# Nanobody design against a DUF4352 domain-containing protein from Actinomadura

Target sequence: MTPPGQTSPGSSRPTPSPSLVENNGTLESPLSDFKASVLGVSWATTLTDPQNGTTKPKGRYLLVRLALRNITKHPTHPPAHLSLHTADASEYAPEWDQTFGQTVLVGRGKVNDLNPGARTTLVLVYDIPAGTKPKAVAELKL

Starting nanobody, numbered sequentially like the target: QVQLQESGGGLVQAGGSLRLSCAASGSISSSDPMGWYRQAPGKQREFVAISISSNKYYAGSVKGRFTISRDNAKNTVYLQMNSLEPEDTAVYYCNVYKGSTRYWGQGTQVTVSA

Computed backbone of the complex, before any changes:
Amino acid sequence: MTPPGQTSPGSSRPTPSPSLVENNGTLESPLSDFKASVLGVSWATTLTDPQNGTTKPKGRYLLVRLALRNITKHPTHPPAHLSLHTADASEYAPEWDQTFGQTVLVGRGKVNDLNPGARTTLVLVYDIPAGTKPKAVAELKL
Amino acid sequence: QVQLQESGGGLVQAGGSLRLSCAASGSISSSDPMGWYRQAPGKQREFVAISISSNKYYAGSVKGRFTISRDNAKNTVYLQMNSLEPEDTAVYYCNVYKGSTRYWGQGTQVTVSA
């Protein structure tokens, strides 16, 4: 059963200057370790997985499916905290239980270690008001 | 198999603080999500906080009051709970995801009196 009231701690992302210099990766994009693309966007009025059962959103579920490939030389983690940006300039955090459920528990991908060069799908789930127009997840236009 | 042992629960007055600990046995990496859920009597278990590597996520009702932290060398996750309210009264459960499997601890009671 999915807890209500989830929020994202990483809803804003500082963007470092694209300097050749001292931006030593201190304020990098959550996607900087990945080659990422949007596989699809869909809506749902309920979601089901083996551990949470069937859950309902406060608004409607938005599912954003990403393909990710680790482009670094070390294990990385798919960034399951990416903010959704909407046309009215609102930001929404992913719902952790449904993101984990729709990525891992139903067998679409993983959220733990992704070895160099490896690929996964990440299914980000948001609970947003009906009629809200999604615009982007992090820097990825939808 | 992973076994989880919670500690640190108890009775506290509103406005007070408690620190929960959860030690995991077995092989756990920093990328295995570890966190906290809670269940009040007659209610469904709800998400509180989770730590994945360097990322932290919180339920809206606890954001700014609770802090999750993790000591990967000890396979231990902590929940610092400040500014406690009576509505925080619940059994707090530690969990870890290893692969597709979710492991739960036995729970520790937190009671916040008015």

All structures and binding effects here are computed, and none has been tested by experiment.

## The binder loops facing target H81, F100 and N112

Q: What happens to predicted binding if we go with Y57N/Y58F/G99Y? In CDR2, binder Y57 packs against target A80 and H81 and hydrogen-bonds to H81, while Y58 has no steady contact. G99, in CDR3, grazes target F100 and V104.

A: Predicted binding gets weaker, and the variant has no reliable pose. Shortening residue 57 may cost packing, but the three mutations cannot be judged separately. The starting design remains the baseline, the best design so far.

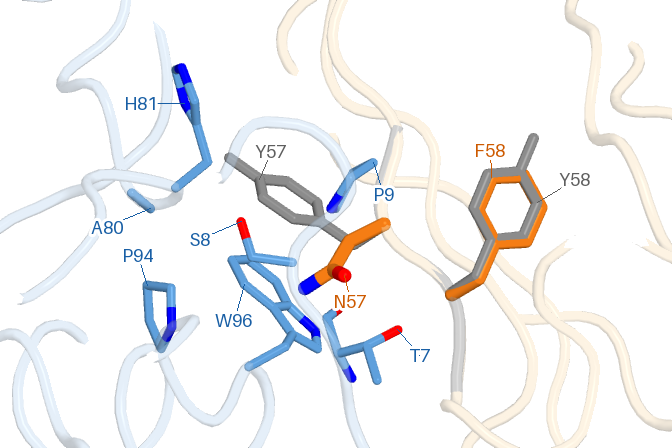
Y57N/Y58F overlaid on the baseline pose near target A80, H81 and W96, with old side chains gray, new ones orange and target residues blue. These views use one predicted model apiece and draw its polar contacts as dashes; a bond that most other predictions lack is treated as absent in the text.

Q: Binder Y97, in CDR3, rests on target F100. Is a colleague right that Y97W should bind more poorly than the baseline?

A: No, predicted binding is comparable, and the baseline stays. The tryptophan reaches target Q51 and L105 as well as F100. However, the pose shifts, parting binder S31 from target D113 and binder R102 from target Q51. The gains and losses probably cancel.

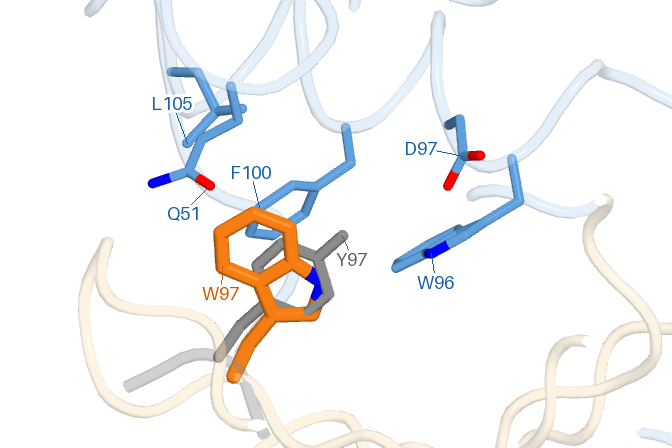
Y97W with target Q51, F100 and L105.

Q: Is S31N/D32N/R102Y deleterious in the model? In CDR1, binder S31 lies against target N112 and D113, and D32 brushes N112. R102, in CDR3, packs on target Q51 and forms a salt bridge with target D97.

A: Yes, it is predicted to be deleterious, and no clear binding arrangement emerges. Tyrosine cannot make the salt bridge, which may matter, though the CDR1 mutations could also contribute.

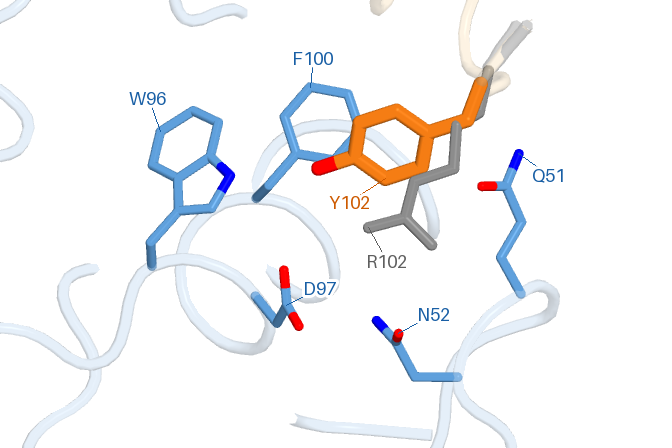
R102Y overlaid on the baseline pose near target Q51 and D97.

Q: Should Y97H, which replaces the binder's ring against target F100, bind less or more avidly than the baseline?

A: Less avidly, by prediction, and its placement becomes uncertain. Since tryptophan is tolerated here, histidine may be too small and polar to cover the target's phenylalanine well.

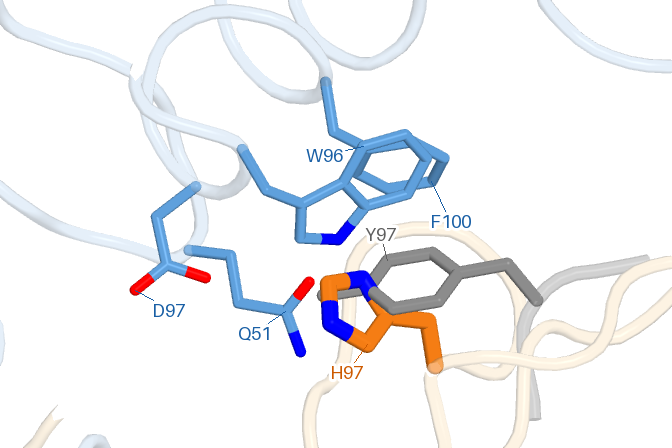
Y97H with target W96 and F100.

Q: Does S31N/P33A/K56A make the modelled association less stable? Binder S31 meets target N112 and D113, P33 in CDR1 just reaches target W96, and K56 in CDR2 has no consistent partner.

A: Yes, the association is predicted to be less stable, with no dependable pose. Losing proline might loosen CDR1. S31N has now appeared in two weaker variants, but never alone, so the cause remains open and the baseline unchanged.

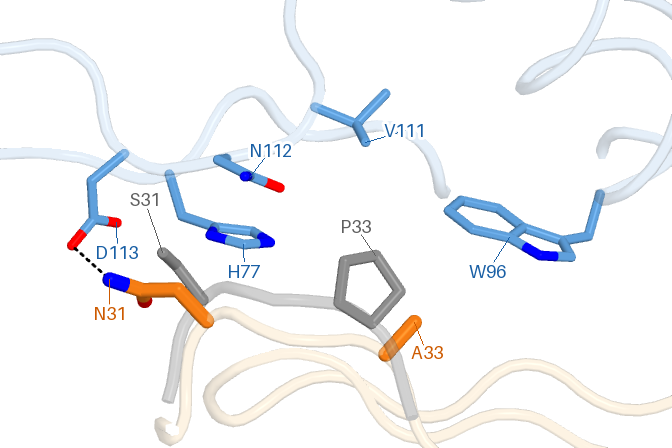
S31N/P33A with target W96, N112 and D113.

## Around target H77 and W96

Q: Binder S31 sits against target N112 and D113, D32 skims N112, and Y57 packs on target A80 and H81, with a hydrogen bond to H81. What happens to predicted binding with S31Y/D32S/Y57L?

A: Predicted binding improves greatly, and this variant becomes the baseline. Binder Y31 hydrogen-bonds to the backbone of target P75 and packs on P75, T76, H77 and D113. Binder S32 has no steady contact, while L57 lies against target H81 and W96.

The pose shifts too. Binder S29, N55 and Y97 gain hydrogen bonds to target D113, H81 and W96, respectively, and binder R102 loses its salt bridge. A compact, nonpolar leucine may let the binder settle better around the target's tryptophan, but this step cannot divide the credit among its mutations.

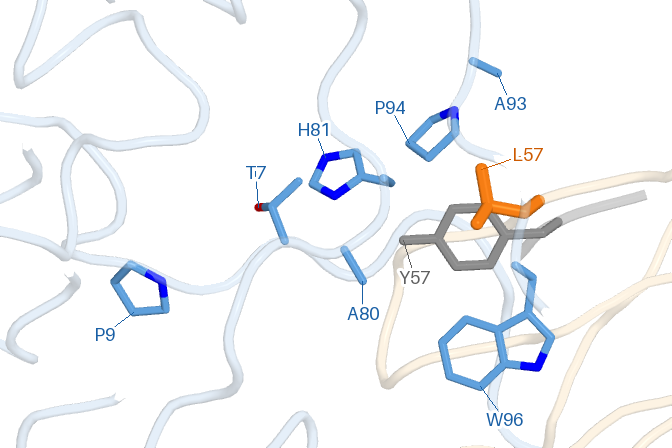
Y57L with target H81, P94 and W96.

Q: Binder L57 now touches target H81 and W96. My colleague expects L57F to bind more poorly than the baseline; does the prediction agree?

A: Yes, predicted binding is far poorer, and the model cannot place the variant with confidence. Both residues are hydrophobic, so shape is the likely issue: a rigid, flat ring may not fit where branched leucine does.

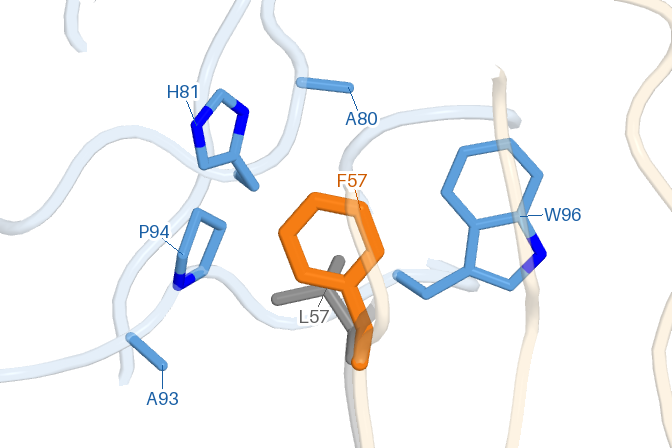
L57F overlaid on the baseline pose near target H81 and W96.

Q: Is I50P/L57K/Y97H predicted to be deleterious? All three original binder residues pack on target W96. I50 does so from CDR2, L57 also touches target H81, and Y97 adds a hydrogen bond to W96 and contact with target F100.

A: Yes, severely so in the prediction, and no convincing pose remains. Proline may distort the strand, lysine brings charge to a largely nonpolar contact, and histidine at 97 has already fared poorly alone. Their individual shares are unknown.

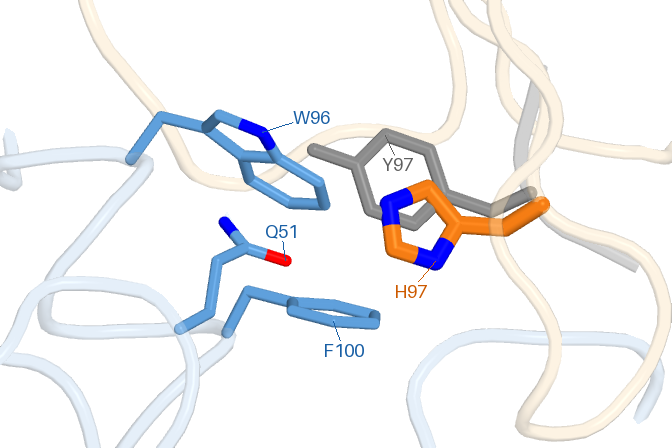
Y97H overlaid on the baseline pose near target W96 and F100.

Q: Should S29R/Y31K/Y97L bind less or more avidly? In CDR1, binder S29 hydrogen-bonds to target D113, and Y31 covers target P75 through H77 as well as D113. Binder Y97 engages target W96 and F100.

A: Far less avidly, the model predicts, and the pose is unresolved. Positive charges near target D113 look attractive, yet they do not rescue this combination. The long side chains may fit badly, or losing the ring at binder position 97 may dominate.

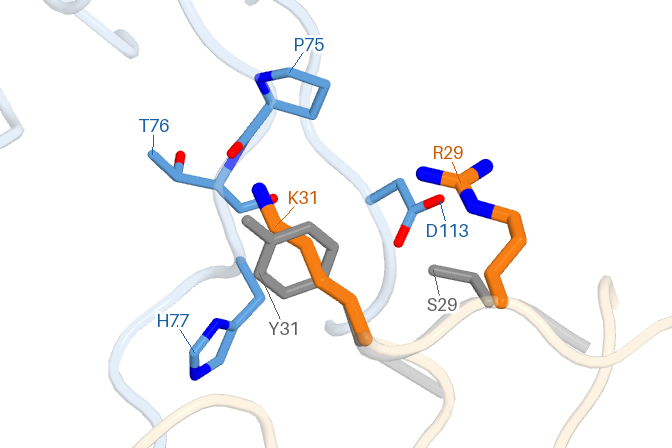
Y31K/S29R overlaid on the baseline pose near target P75, H77 and D113.

Q: Binder I52, in CDR2, packs on target H77 and W96, and its backbone hydrogen-bonds to H77. Does I52D make the modelled association less stable?

A: Yes, predicted stability falls sharply, leaving no trustworthy pose. Aspartate could in principle keep the backbone bond, so the likely problem is its side chain, which removes hydrophobic packing and puts a charge beside the target's tryptophan.

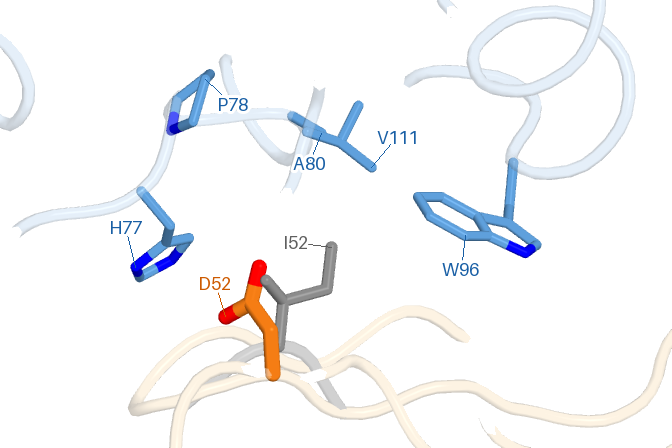
I52D overlaid on the baseline pose near target H77, W96 and V111.

## CDR1 and CDR2 beside target N112 and H81

Q: What happens to predicted binding if we go with Y31G? Binder Y31 packs on target P75, T76, H77 and D113 and hydrogen-bonds to the P75 backbone.

A: Predicted binding improves by a large margin, and Y31G joins the baseline. The tyrosine's contacts vanish, but the backbone of binder G31 hydrogen-bonds to target N112, and binder I52 now reaches target V111. Binder N55 trades its earlier hydrogen bonds to target H77 and H81 for one to the H77 backbone.

Glycine's small size and flexibility probably let the loop approach more closely. A side chain with many contacts is not necessarily the best choice for its position.

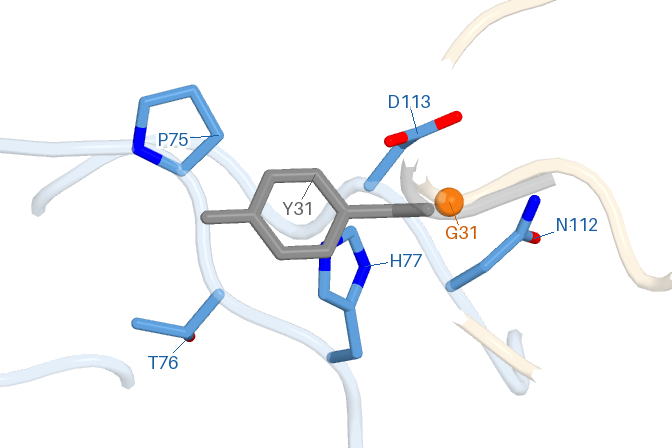
Y31G with target P75, H77, N112 and D113.

Q: Binder K56 makes only glancing contact with target H81. Is it true, as my colleague thinks, that K56L should bind more poorly?

A: No, computed binding is comparable, so the baseline keeps its lysine. Leucine is just as marginal against target H81, although binder I52 picks up contact with target N112. Position 56 seems too peripheral for this swap to matter.

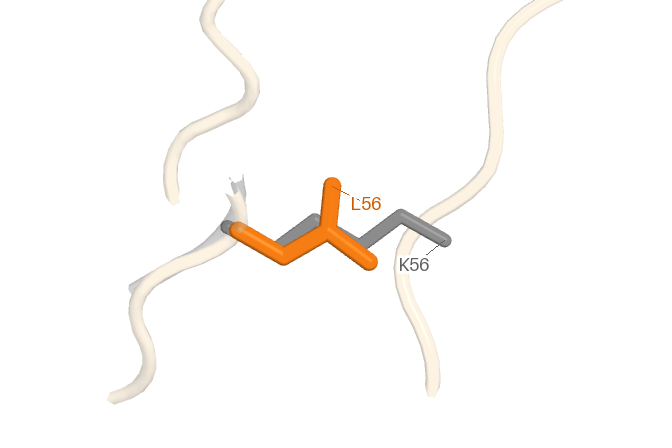
K56L, with no target residue close enough to be drawn.

Q: Is S29K/N55T/S100H deleterious in the model? Binder S29 hydrogen-bonds to target D113, while N55, in CDR2, bonds to the backbone of target H77 and packs on H81. Binder S100, in CDR3, lightly touches target Q51, F100, V104 and L105.

A: Yes, it is predicted to be strongly deleterious, with no well-defined pose. Two hydrogen bonds are at risk, since lysine is much longer than serine and threonine lacks asparagine's reach. The histidine might also crowd the interface, and none of these effects is isolated.

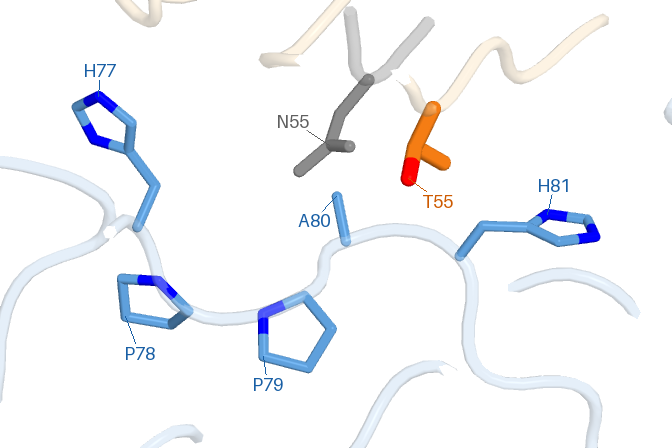
N55T with target H77 and H81.

## The loops facing target Q51, W96 and N112

Q: Binder G31 bonds through its backbone to target N112, Y97 packs on target W96 and F100, and R102 lies against target Q51. Should G31N/Y97F/R102F bind less or more avidly than the baseline?

A: Much less avidly, according to the prediction, and no pose is credible. The mutations add bulk at binder position 31, remove a hydroxyl at 97 and remove a charge at 102. Any could contribute, so we cannot say how phenylalanine at 97 would fare alone.

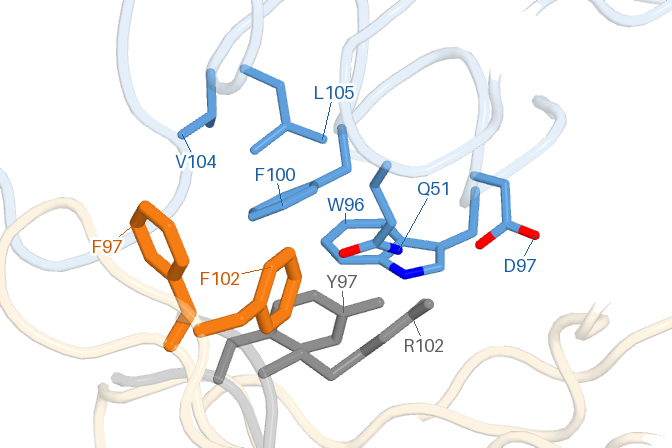
Y97F/R102F with target Q51, W96 and F100.

Q: Binder S32 is only just in contact with target N112. Does S32D, which restores the starting residue, make the modelled association less stable?

A: Yes, it is predicted to be less stable. Aspartate still only grazes target N112, but the pose moves. Binder R102 gains a hydrogen bond to target Q51, while binder G31 and N55 lose theirs to target N112 and the H77 backbone. Binder I52 also leaves target V111.

Repulsion from target D113 is one possible cause. The comparison suggests that serine at 32 helps despite having so little direct contact, and the baseline keeps it.

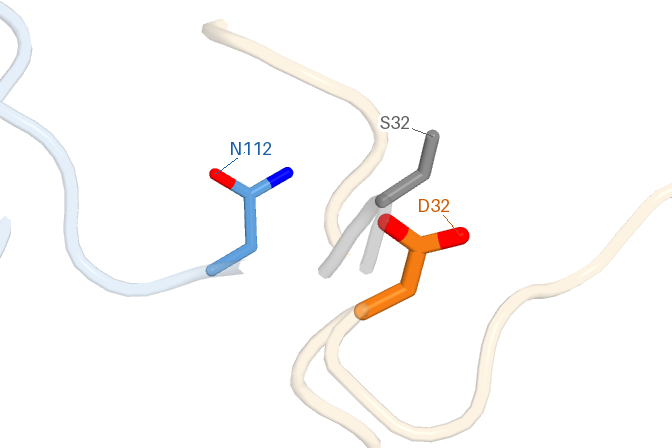
S32D with target N112.

Q: Binder R102 packs against target Q51. What happens to predicted binding with R102K?

A: Predicted binding gets much weaker, and the model finds no secure placement. Positive charge alone is evidently not enough. Arginine's broad, flat guanidinium group may matter, but its modest contact does not explain so large a loss.

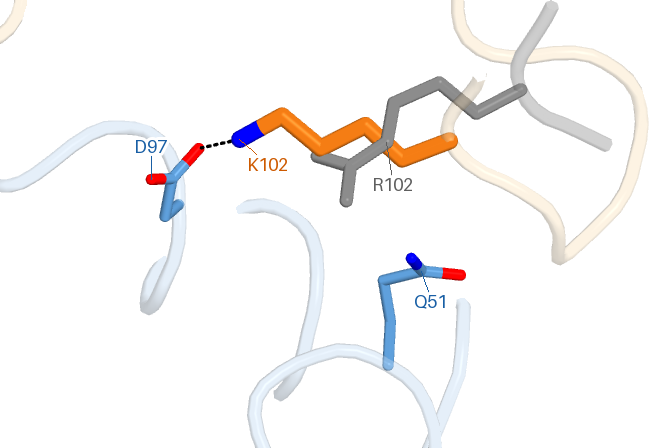
R102K with target Q51 and D97.

Q: Binder L57 nestles against target H81, P94 and W96. Would you agree with my colleague that L57H should bind more poorly than the baseline?

A: Yes, predicted binding is far poorer, and the pose is again uncertain. Both histidine and phenylalanine lose heavily as single replacements, which suggests that this site prefers leucine's branched aliphatic shape to a ring.

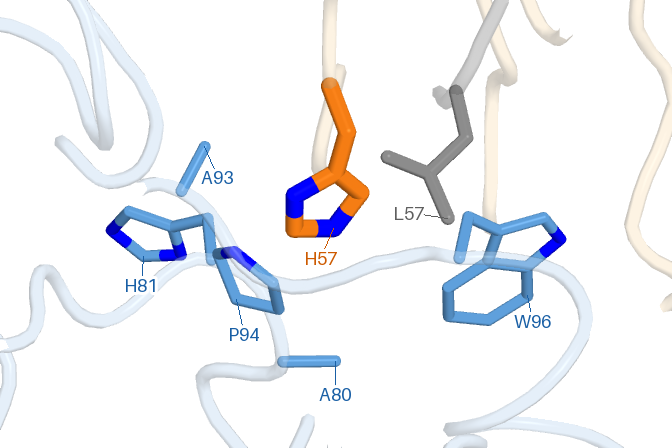
L57H with target H81, P94 and W96.

## The interface as a whole

The best design carries S31G/D32S/Y57L relative to the start. It is predicted to bind far better, with a confidently modelled interface.

Final sequence: QVQLQESGGGLVQAGGSLRLSCAASGSISSGSPMGWYRQAPGKQREFVAISISSNKLYAGSVKGRFTISRDNAKNTVYLQMNSLEPEDTAVYYCNVYKGSTRYWGQGTQVTVSA

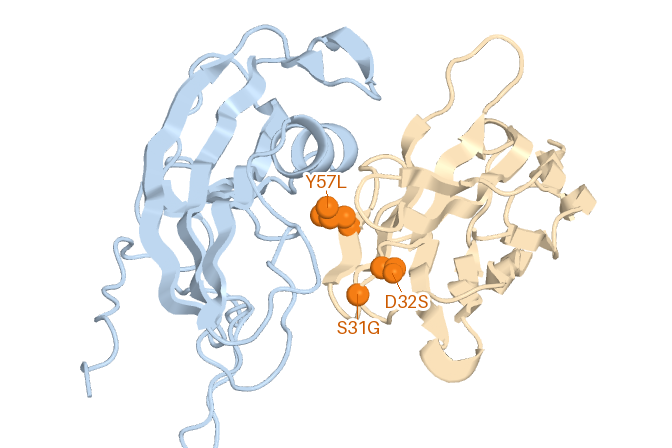
The final complex, with the target pale blue, the binder pale orange and the side chains that differ from the start as orange spheres.

The predictions favor a largely nonpolar cradle for target W96, formed by binder P33, F47, I50, I52, L57 and Y97. Within it, they favor leucine at 57, a hydrophobic residue at 52 and a large aromatic at 97 to cover target F100. Tyrosine serves there, and tryptophan is comparable in the starting design.

Near target N112 and D113, the predictions favor a compact CDR1, with glycine at 31 offering its backbone and an uncharged serine at 32. The best design also has hydrogen bonds from binder S29 to target D113, binder N55 to the target H77 backbone, and framework Y37 to target D97, though none is tested in isolation. Against target Q51, arginine is preferred at binder position 102, while position 56 accepts either lysine or leucine.

On the binder, the predictions argue against rings at 57, aspartate at 32 or 52, histidine at 97, lysine at 102, and a bulky tyrosine in place of glycine at 31.